# A minibinder at the strand edge of a bacterial thioesterase

The binder covers a surface made of an exposed β-strand, a neighbouring glycine-rich stretch of helix and the loop leading into that helix. This surface belongs to the target, a thioesterase superfamily protein from Gammaproteobacteria. All structures and binding effects described here come from computation, not experiment.

Target sequence: MMSDAAMSWEAVLKVCHEKGDFQPFIEKIPYARLLGIQVVRMGEEILFKLPAKESNIGNPTLPAIHGGVLGGFVEHAAIVHVMMLREHASFPRIIDLSIDYLSAGHFRDTYAECRILRLGRRIANVSVDAWQTSRARPIATARAHMLLE

Starting binder, 72 residues: DDDDDGERVKVTLTFPNGRTKELYITRSVVGKVKDLAVQYKVRRANLRYVEADPNRPPLTLEEVEEIIKKFQ

This is the structural model for those sequences.
């Protein structure tokens, strides 16, 4: 096998599972790295963070986050969360994604929490809440169905 | 891969008045559609990833922008 296997996302994910730190895996995903998505552990909770960052701003006057950035954030949070729970899995393929846009995202950190509704060998169903100032008042919610192979 | 793996995206946008609009796009256009959805105050976006239909050309980004702008 080529030396690229040692630097592949599969190899990185394996090390992440061994060490319990998934930030290196997130950074193997080009879009997640571009947005600066972070995984944050709060005790046994897993949260995802989209840092406040000028490149993610769509309306500089408000300022407000690009809708595509917010949508990409919730999508990638769901994918990464599934990959944190399954070793040796194929990279998930989204087959359905539903996003409810509840309010504008402002220039501040955004957090997401994922809930696994189903996690089988071949299918995952995940819901995501994203918020900025209050977890009780999400700015967006999403549901994703994924093929895991 | 974005466009040539035989995959398309059916997007249903739901506007605040409850009206809906369906779009058939390539994967590479999805990010911009999400931007436009927020820009035009879309309440919900449903994205369904499907195999490409050889008889149905996908909308270009310019067509998507015009449709969303006019529909709302």
């Amino acid at each position: 096998m080529m030396s690229d296997a040692a630097m592949s996302w599969e190899a990185v994910l394996k090390v992440c599972h061994e060490k319990g730190d998934f930030q290196p895996f997130i950074e193997k995903i080009p879009y997640a790295r571009l947005l600066g998505i972070q995984v944050v552990r709060m005790g046994e909770e897993i949260l995802f963070k989209l840092p406040a960052k000028e490149s993610n701003i769509g309306n500089p006057t408000l300022p407000a986050i690009h809708g595509g950035v917010l949508g990409g954030f919730v999508e990638h949070a769901a994918i990464v969360h599934v990959m944190m729970l399954r070793e040796h899995a194929s990279f998930p393929r989204i087959i359905d994604l539903s996003i409810d846009y509840l309010s504008a995202g402002h220039f501040r950190d955004t957090y997401a929490e994922c809930r696994i509704l189903r996690l089988g060998r071949r299918i995952a169903n995940v819901s995501v809440d994203a918020w900025q100032t209050s977890r009780a008042r999400p700015i967006a919610t999403a549901r994703a169905h994924m093929l895991l192979e | 891969d974005d466009d040539d793996d035989g995959e398309r995206v059916k997007v249903t946008l739901t506007f605040p008045n409850g009206r809906t609009k369906e779009l058939y796009i390539t994967r590479s256009v999805v990010g911009k559609v999400k931007d436009l959805a927020v820009q035009y105050k879309v309440r919900r976006a449903n994205l369904r990833y499907v195999e490409a239909d050889p008889n149905r050309p996908p909308l270009t980004l310019e067509e998507v922008e015009e449709i969303i702008k006019k529909f709302q």

The binder's third strand pairs with the target strand through backbone hydrogen bonds to I95, L97, I99 and Y101. Its first helix lies against target H66, G67, G68, G71 and E75. The starting design is the first running best, and each mutant is made from the running best of the moment.

## 1. D35V and A45I

Binder D35, in the first helix, hydrogen-bonds to target H66 and the backbone of G67 and G68. Binder A45, in the third strand, pairs with target I99. The mutant ranks level with the running best and is set aside. V35 touches H66 without those hydrogen bonds, while I45 reaches target Y101, so a loss and a gain may cancel.

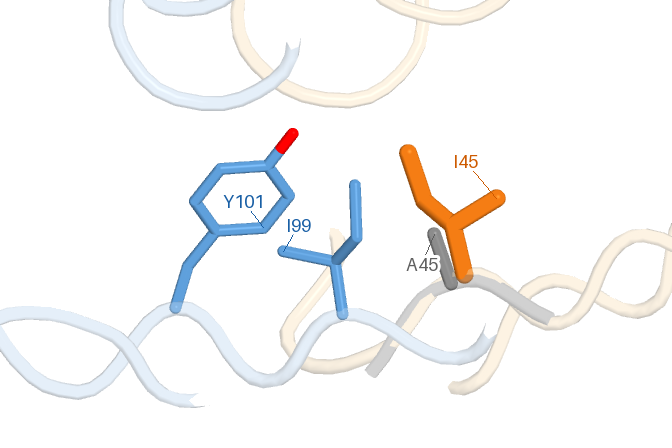
A45I near target I99 and Y101, with the old side chain gray, the new one orange and target residues blue. In every panel, a dashed line is a polar contact in that particular model; the description keeps to bonds found in a majority of the models.

## 2. A45V and N46H

Both changes lie in the binder's third strand, where A45 pairs with target I99 and N46 hydrogen-bonds to target S98. The predicted effect is positive, and this mutant becomes the running best. V45 adds contact with target Y101, and H46 lies across target D96 and S98. The larger side chains probably cover the strand more fully, though neither can be credited alone.

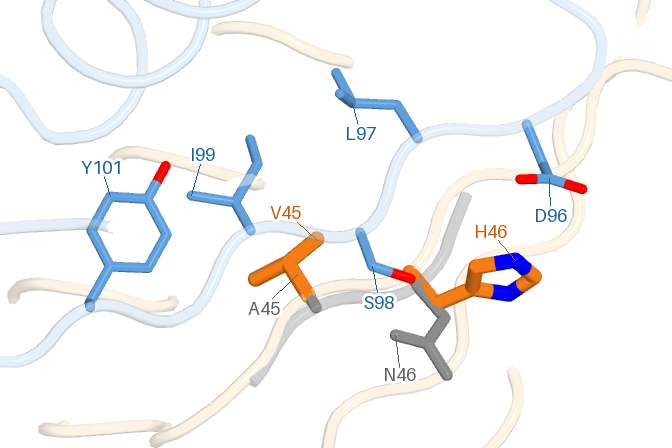
A45V and N46H beside target D96, L97, S98, I99 and Y101.

## 3. D35E and Y49K

Binder D35 bonds to target H66, G67 and G68, while Y49, on the third strand, rests against target I94 and pairs with I95. This mutant scores below the running best and is dropped. The longer E35 loses the hydrogen bonds. K49 keeps the pairing but leaves I94 and brings positive charge near target R93. Either disruption could explain the decline.

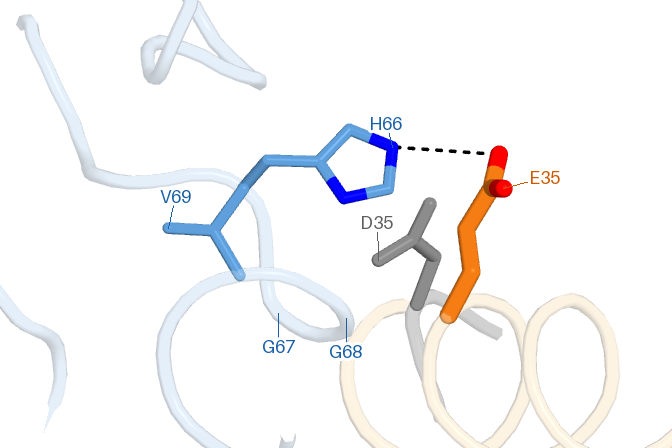
D35E beside target H66, G67, G68 and V69.

## 4. G31A

Binder G31, in the first helix, only grazes target G68. With alanine, predicted affinity is essentially unchanged, and the running best stands. A31 is just as marginally in contact, suggesting that the methyl group has room but little to grip.

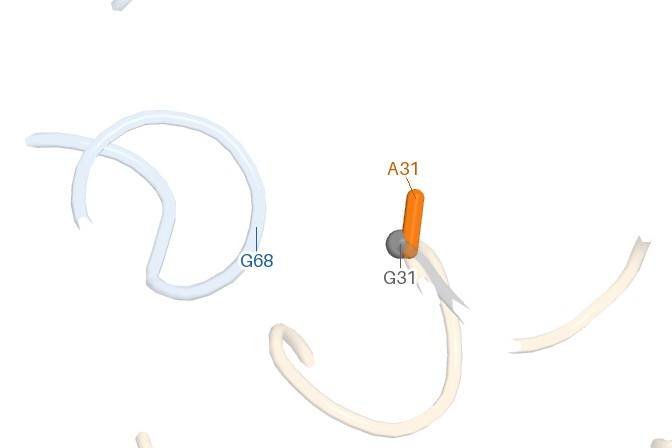
G31A near target G68.

## 5. R44N

On the binder's third strand, R44 lies against target D100 and forms a salt bridge with it. The mutant ranks about the same and is not kept. N44 hydrogen-bonds to target S98, D100 and the backbone of I99, which may make up for the lost charge pair.

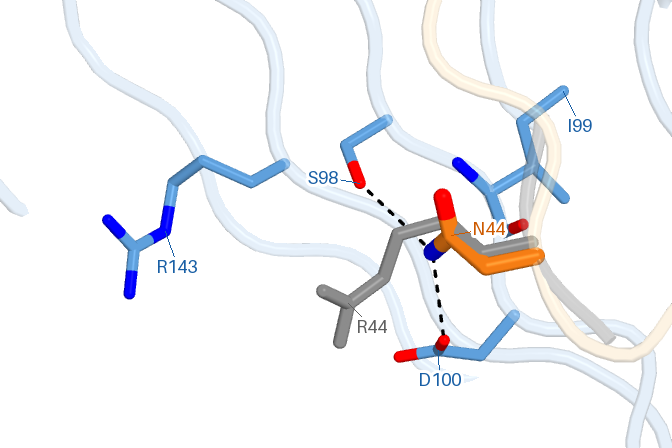
R44N with target S98, I99, D100 and R143.

## 6. K34R, R43K and A52P

In the binder helix, K34 contacts target G68 and I99 and forms a salt bridge with E75. Binder R43 pairs with the backbone of target Y101, and A52 sits in a loop with no lasting target contact. Predicted affinity rises, and all three changes enter the running best.

R34 keeps the salt bridge and trades I99 for target G71, K43 keeps the pairing, and binder R27 gains a salt bridge to E75. The helix may be better seated, or proline may stiffen the loop, but the contributions cannot be separated.

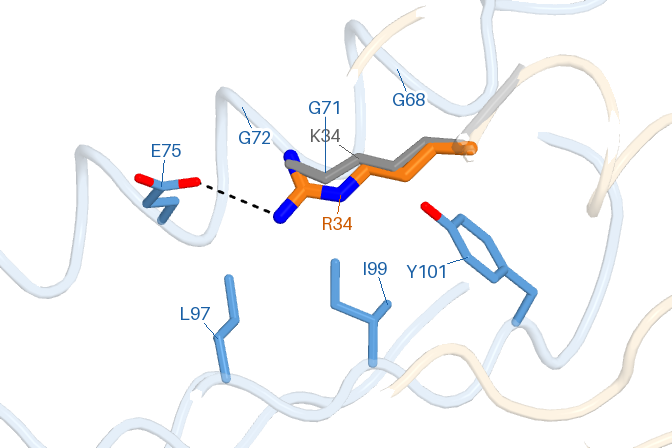
K34R among target residues including G68, G71, E75 and I99.

## 7. V42E and R44H

Binder V42, in the loop before the third strand, brushes target Y101, and R44 makes its salt bridge to target D100. The mutant ranks far worse and is discarded. H44 touches target S98 and hydrogen-bonds to I99 and D100, E42 stays at the fringe of Y101, and binder R48 loses contact with target D96. Since R44N gives up the salt bridge without penalty, the likelier causes are the new negative charge at 42 or the fit of the histidine ring.

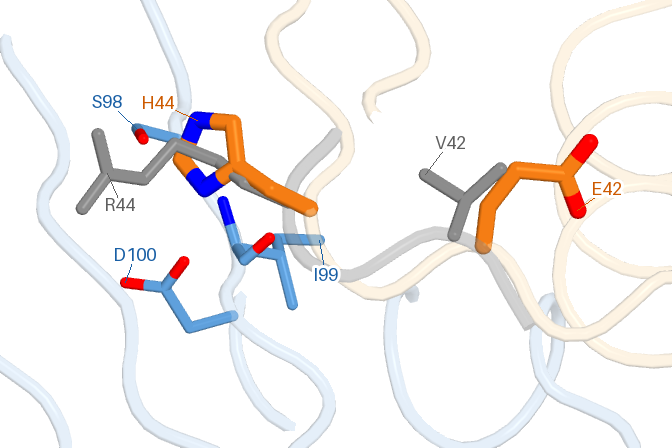
R44H and V42E with target S98, I99 and D100.

## 8. V38W, H46Y and L47N

Binder V38, in the helix, nestles against target G67 and Y101. On the binder strand, H46 covers target D96 and S98, and L47 pairs with target L97. The predicted effect is negative, so the running best holds. W38 extends to target S103 and A104, Y46 adds a hydrogen bond to D96, and N47 keeps the pairing, but binder R27 loses its salt bridge. The bulk of tryptophan or the loss of hydrophobic leucine may outweigh the added contacts.

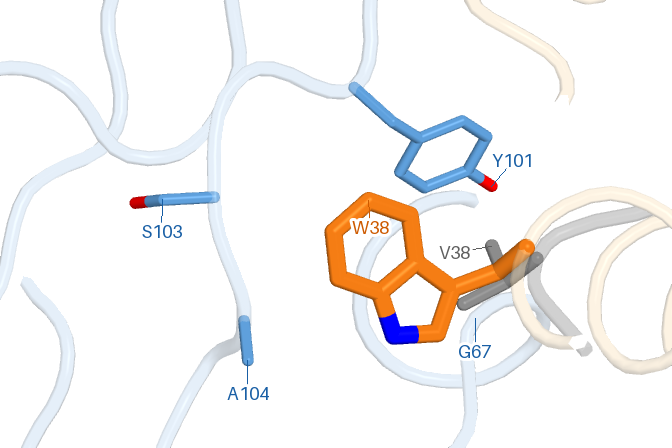
V38W with target G67, Y101, S103 and A104.

## 9. D1Y, D35T and V38F

Binder D1, at the chain's start, has no stable partner on the target. D35 bonds to target H66, G67 and G68, and V38 meets target G67 and Y101. Predicted affinity falls sharply, and the changes are left behind. Y1 remains free and F38 touches the same residues as valine, but T35 retains only a glancing contact with G68. The lost hydrogen bonds are a plausible cause, perhaps compounded by the larger ring at 38.

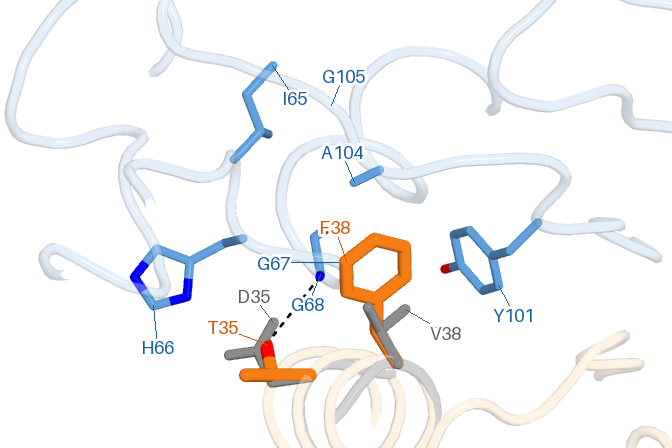
V38F and D35T near target residues including H66, G67, G68 and Y101.

## 10. R27K, V38I and R48L

In the binder helix, R27 forms a salt bridge with target E75, and V38 contacts target G67 and Y101. On the binder strand, R48 leans on target D96. The mutant ranks worse and is not adopted. I38 preserves the valine's contacts, but K27 disengages and L48 scarcely reaches the target. Withdrawing two arginines from acidic partners may be the cost, although an effect of isoleucine is not excluded.

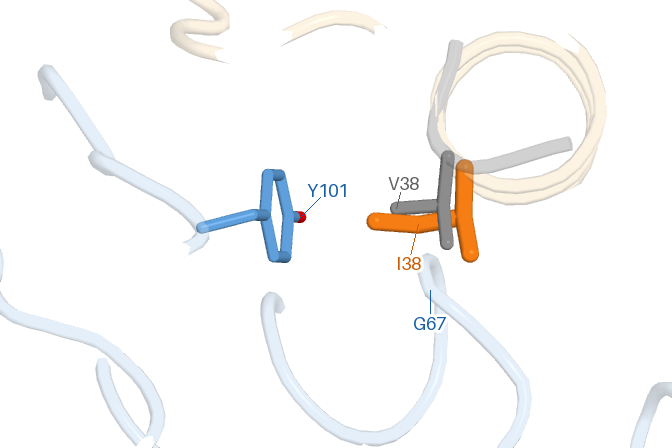
V38I beside target G67 and Y101.

## 11. D1N, V38S and R48E

Binder D1 has no steady partner, V38 sits against target G67 and Y101, and R48 touches target D96. This mutant scores far below the running best, which stays in place. N1 remains free, S38 loses Y101 and hardly meets G67, and E48 largely lets go of D96. Serine probably leaves a hydrophobic space unfilled, and glutamate may be repelled by the target aspartate.

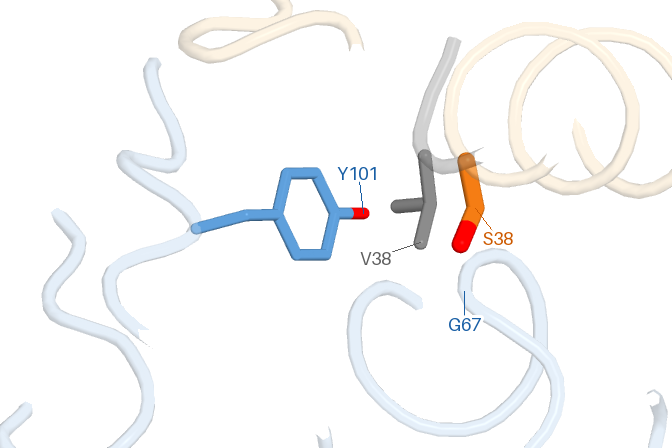
V38S beside target G67 and Y101.

## 12. E7L, K10D and P57E

Binder E7, in a loop, forms a salt bridge with target R93. K10, in the binder's first strand, and P57, in another loop, make no persistent target contact. The predicted effect is neutral, and the changes are not retained. None of the new residues engages the target, so this outlying salt bridge appears to contribute little.

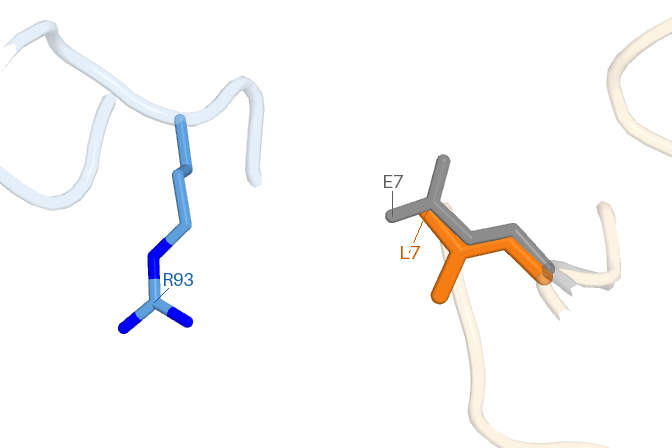
E7L near target R93.

## 13. R34Q

Binder R34 lies over target G68 and G71 and forms a salt bridge with E75. The mutant scores above the running best and replaces it. Q34 keeps only the G68 contact, so the contacts do not explain the gain. One possibility is that a smaller, neutral side chain is easier to bury here while binder R27 continues to pair with E75.

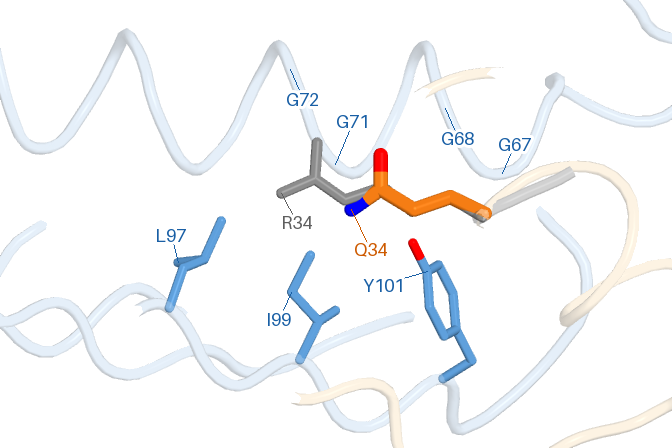
R34Q among target residues including G67, G68, G71 and I99.

## 14. K43L

Binder K43 pairs with target Y101 at the start of the third strand. Predicted affinity holds steady, and lysine stays in the running best. L43 makes the same backbone bond, which presumably depends little on the side chain.

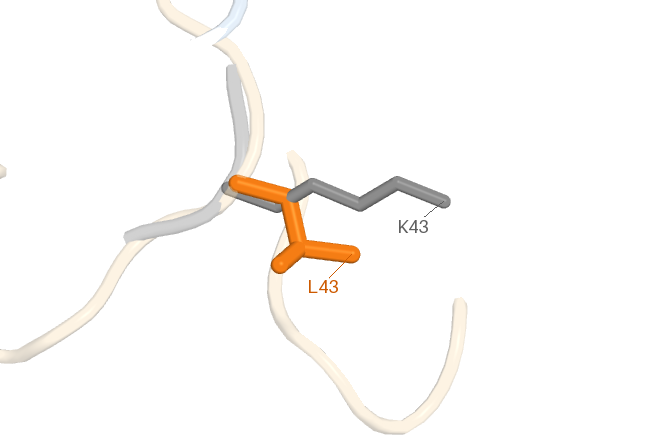
K43L, with no target residue close enough to be drawn.

## 15. R48A

Binder R48 rests against target D96. The mutant scores on a par with the running best and is not carried forward. A48 only skims target I95 and D96, so the arginine contact seems dispensable. Its loss alone is therefore unlikely to explain mutants 10 and 11.

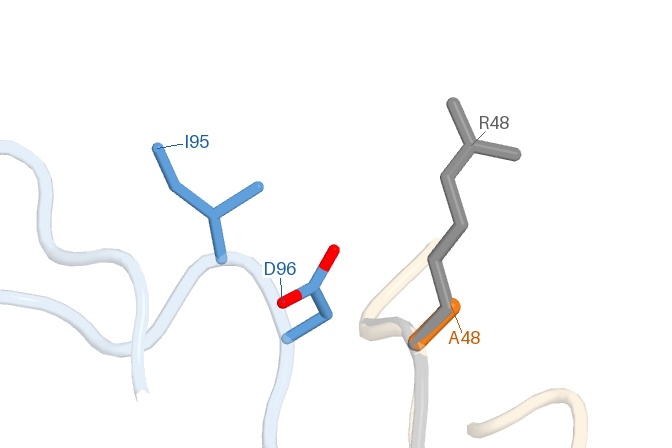
R48A near target I95 and D96.

## 16. V42R and V45T

Binder V42 lightly touches target Y101, while V45 contacts that residue and pairs with target I99. The predicted effect is strongly negative, and both valines stay. T45 keeps the pairing but loses Y101, R42 remains at the fringe, and binder R48 parts from target D96. Threonine resembles valine in shape, so its hydroxyl may be unwelcome beside the ring. Yet this mutant, like mutant 7, also puts a charge at 42, which could disturb the binder's loop.

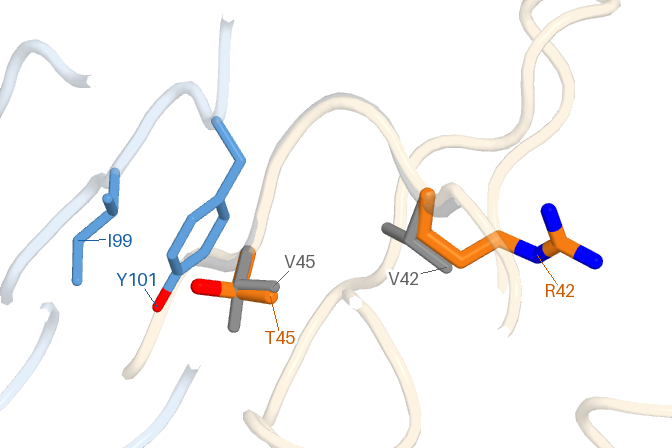
V45T and V42R with target I99 and Y101.

## 17. G31Q

Binder G31 makes only a faint contact with target G68. The ranking hardly moves, and glycine is retained. Q31 reaches the target's own residue 31, a tyrosine, lying against it and forming a hydrogen bond. The gain may be offset by the cost of immobilising a flexible polar side chain.

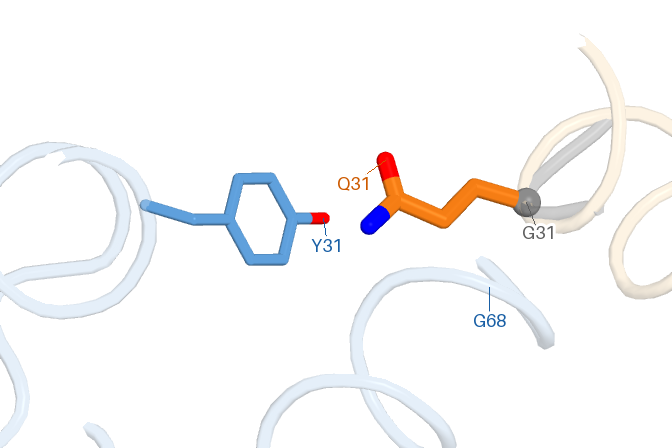
Binder change G31Q with target Y31 and G68.

## The final design and what the target favors

The overall best is mutant 13, which differs from the start by K34Q, R43K, A45V, N46H and A52P. It ranks far better than the starting design, and its interface is predicted with confidence.

Final binder: DDDDDGERVKVTLTFPNGRTKELYITRSVVGKVQDLAVQYKVKRVHLRYVEPDPNRPPLTLEEVEEIIKKFQ

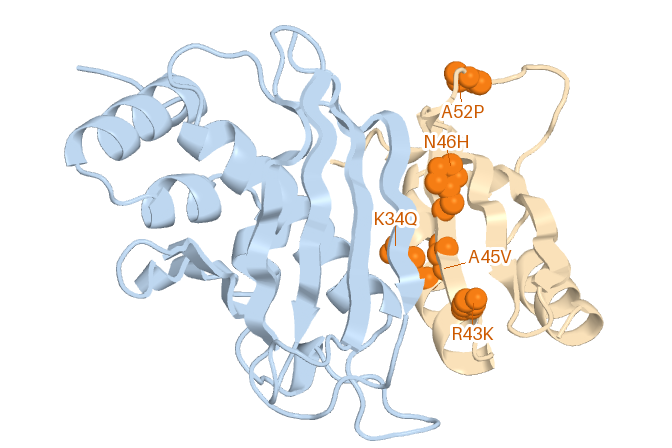
The final complex, with the target pale blue, the binder pale orange and side chains that differ from the start shown as orange spheres.

The predictions favor a binder strand whose positions 43, 45, 47 and 49 pair with the backbone of target Y101, I99, L97 and I95. They favor valine at binder 45, against target Y101, together with histidine at 46, over target D96 and S98. Other binder strand positions are more permissive: 43 accepts leucine, 44 asparagine and 48 alanine.

In the binder helix, the favored arrangement has aspartate at 35 bonding to target H66, G67 and G68, a compact hydrophobic valine at 38, neutral glutamine at 34, and arginine at 27 facing target E75. Of these preferences, only glutamine over arginine at 34 rests on an isolated change.

The warnings all come from combined changes and are correspondingly less certain. The predictions disfavor designs with a charge at binder 42, a polar residue at 45, serine or a bulky aromatic at 38, or lysine at 49 near target R93, and no design that gives up the D35 hydrogen bonds ranks better. Overall, they favor a close fit around target Y101 and the glycine-rich helix over simply adding contacts or salt bridges.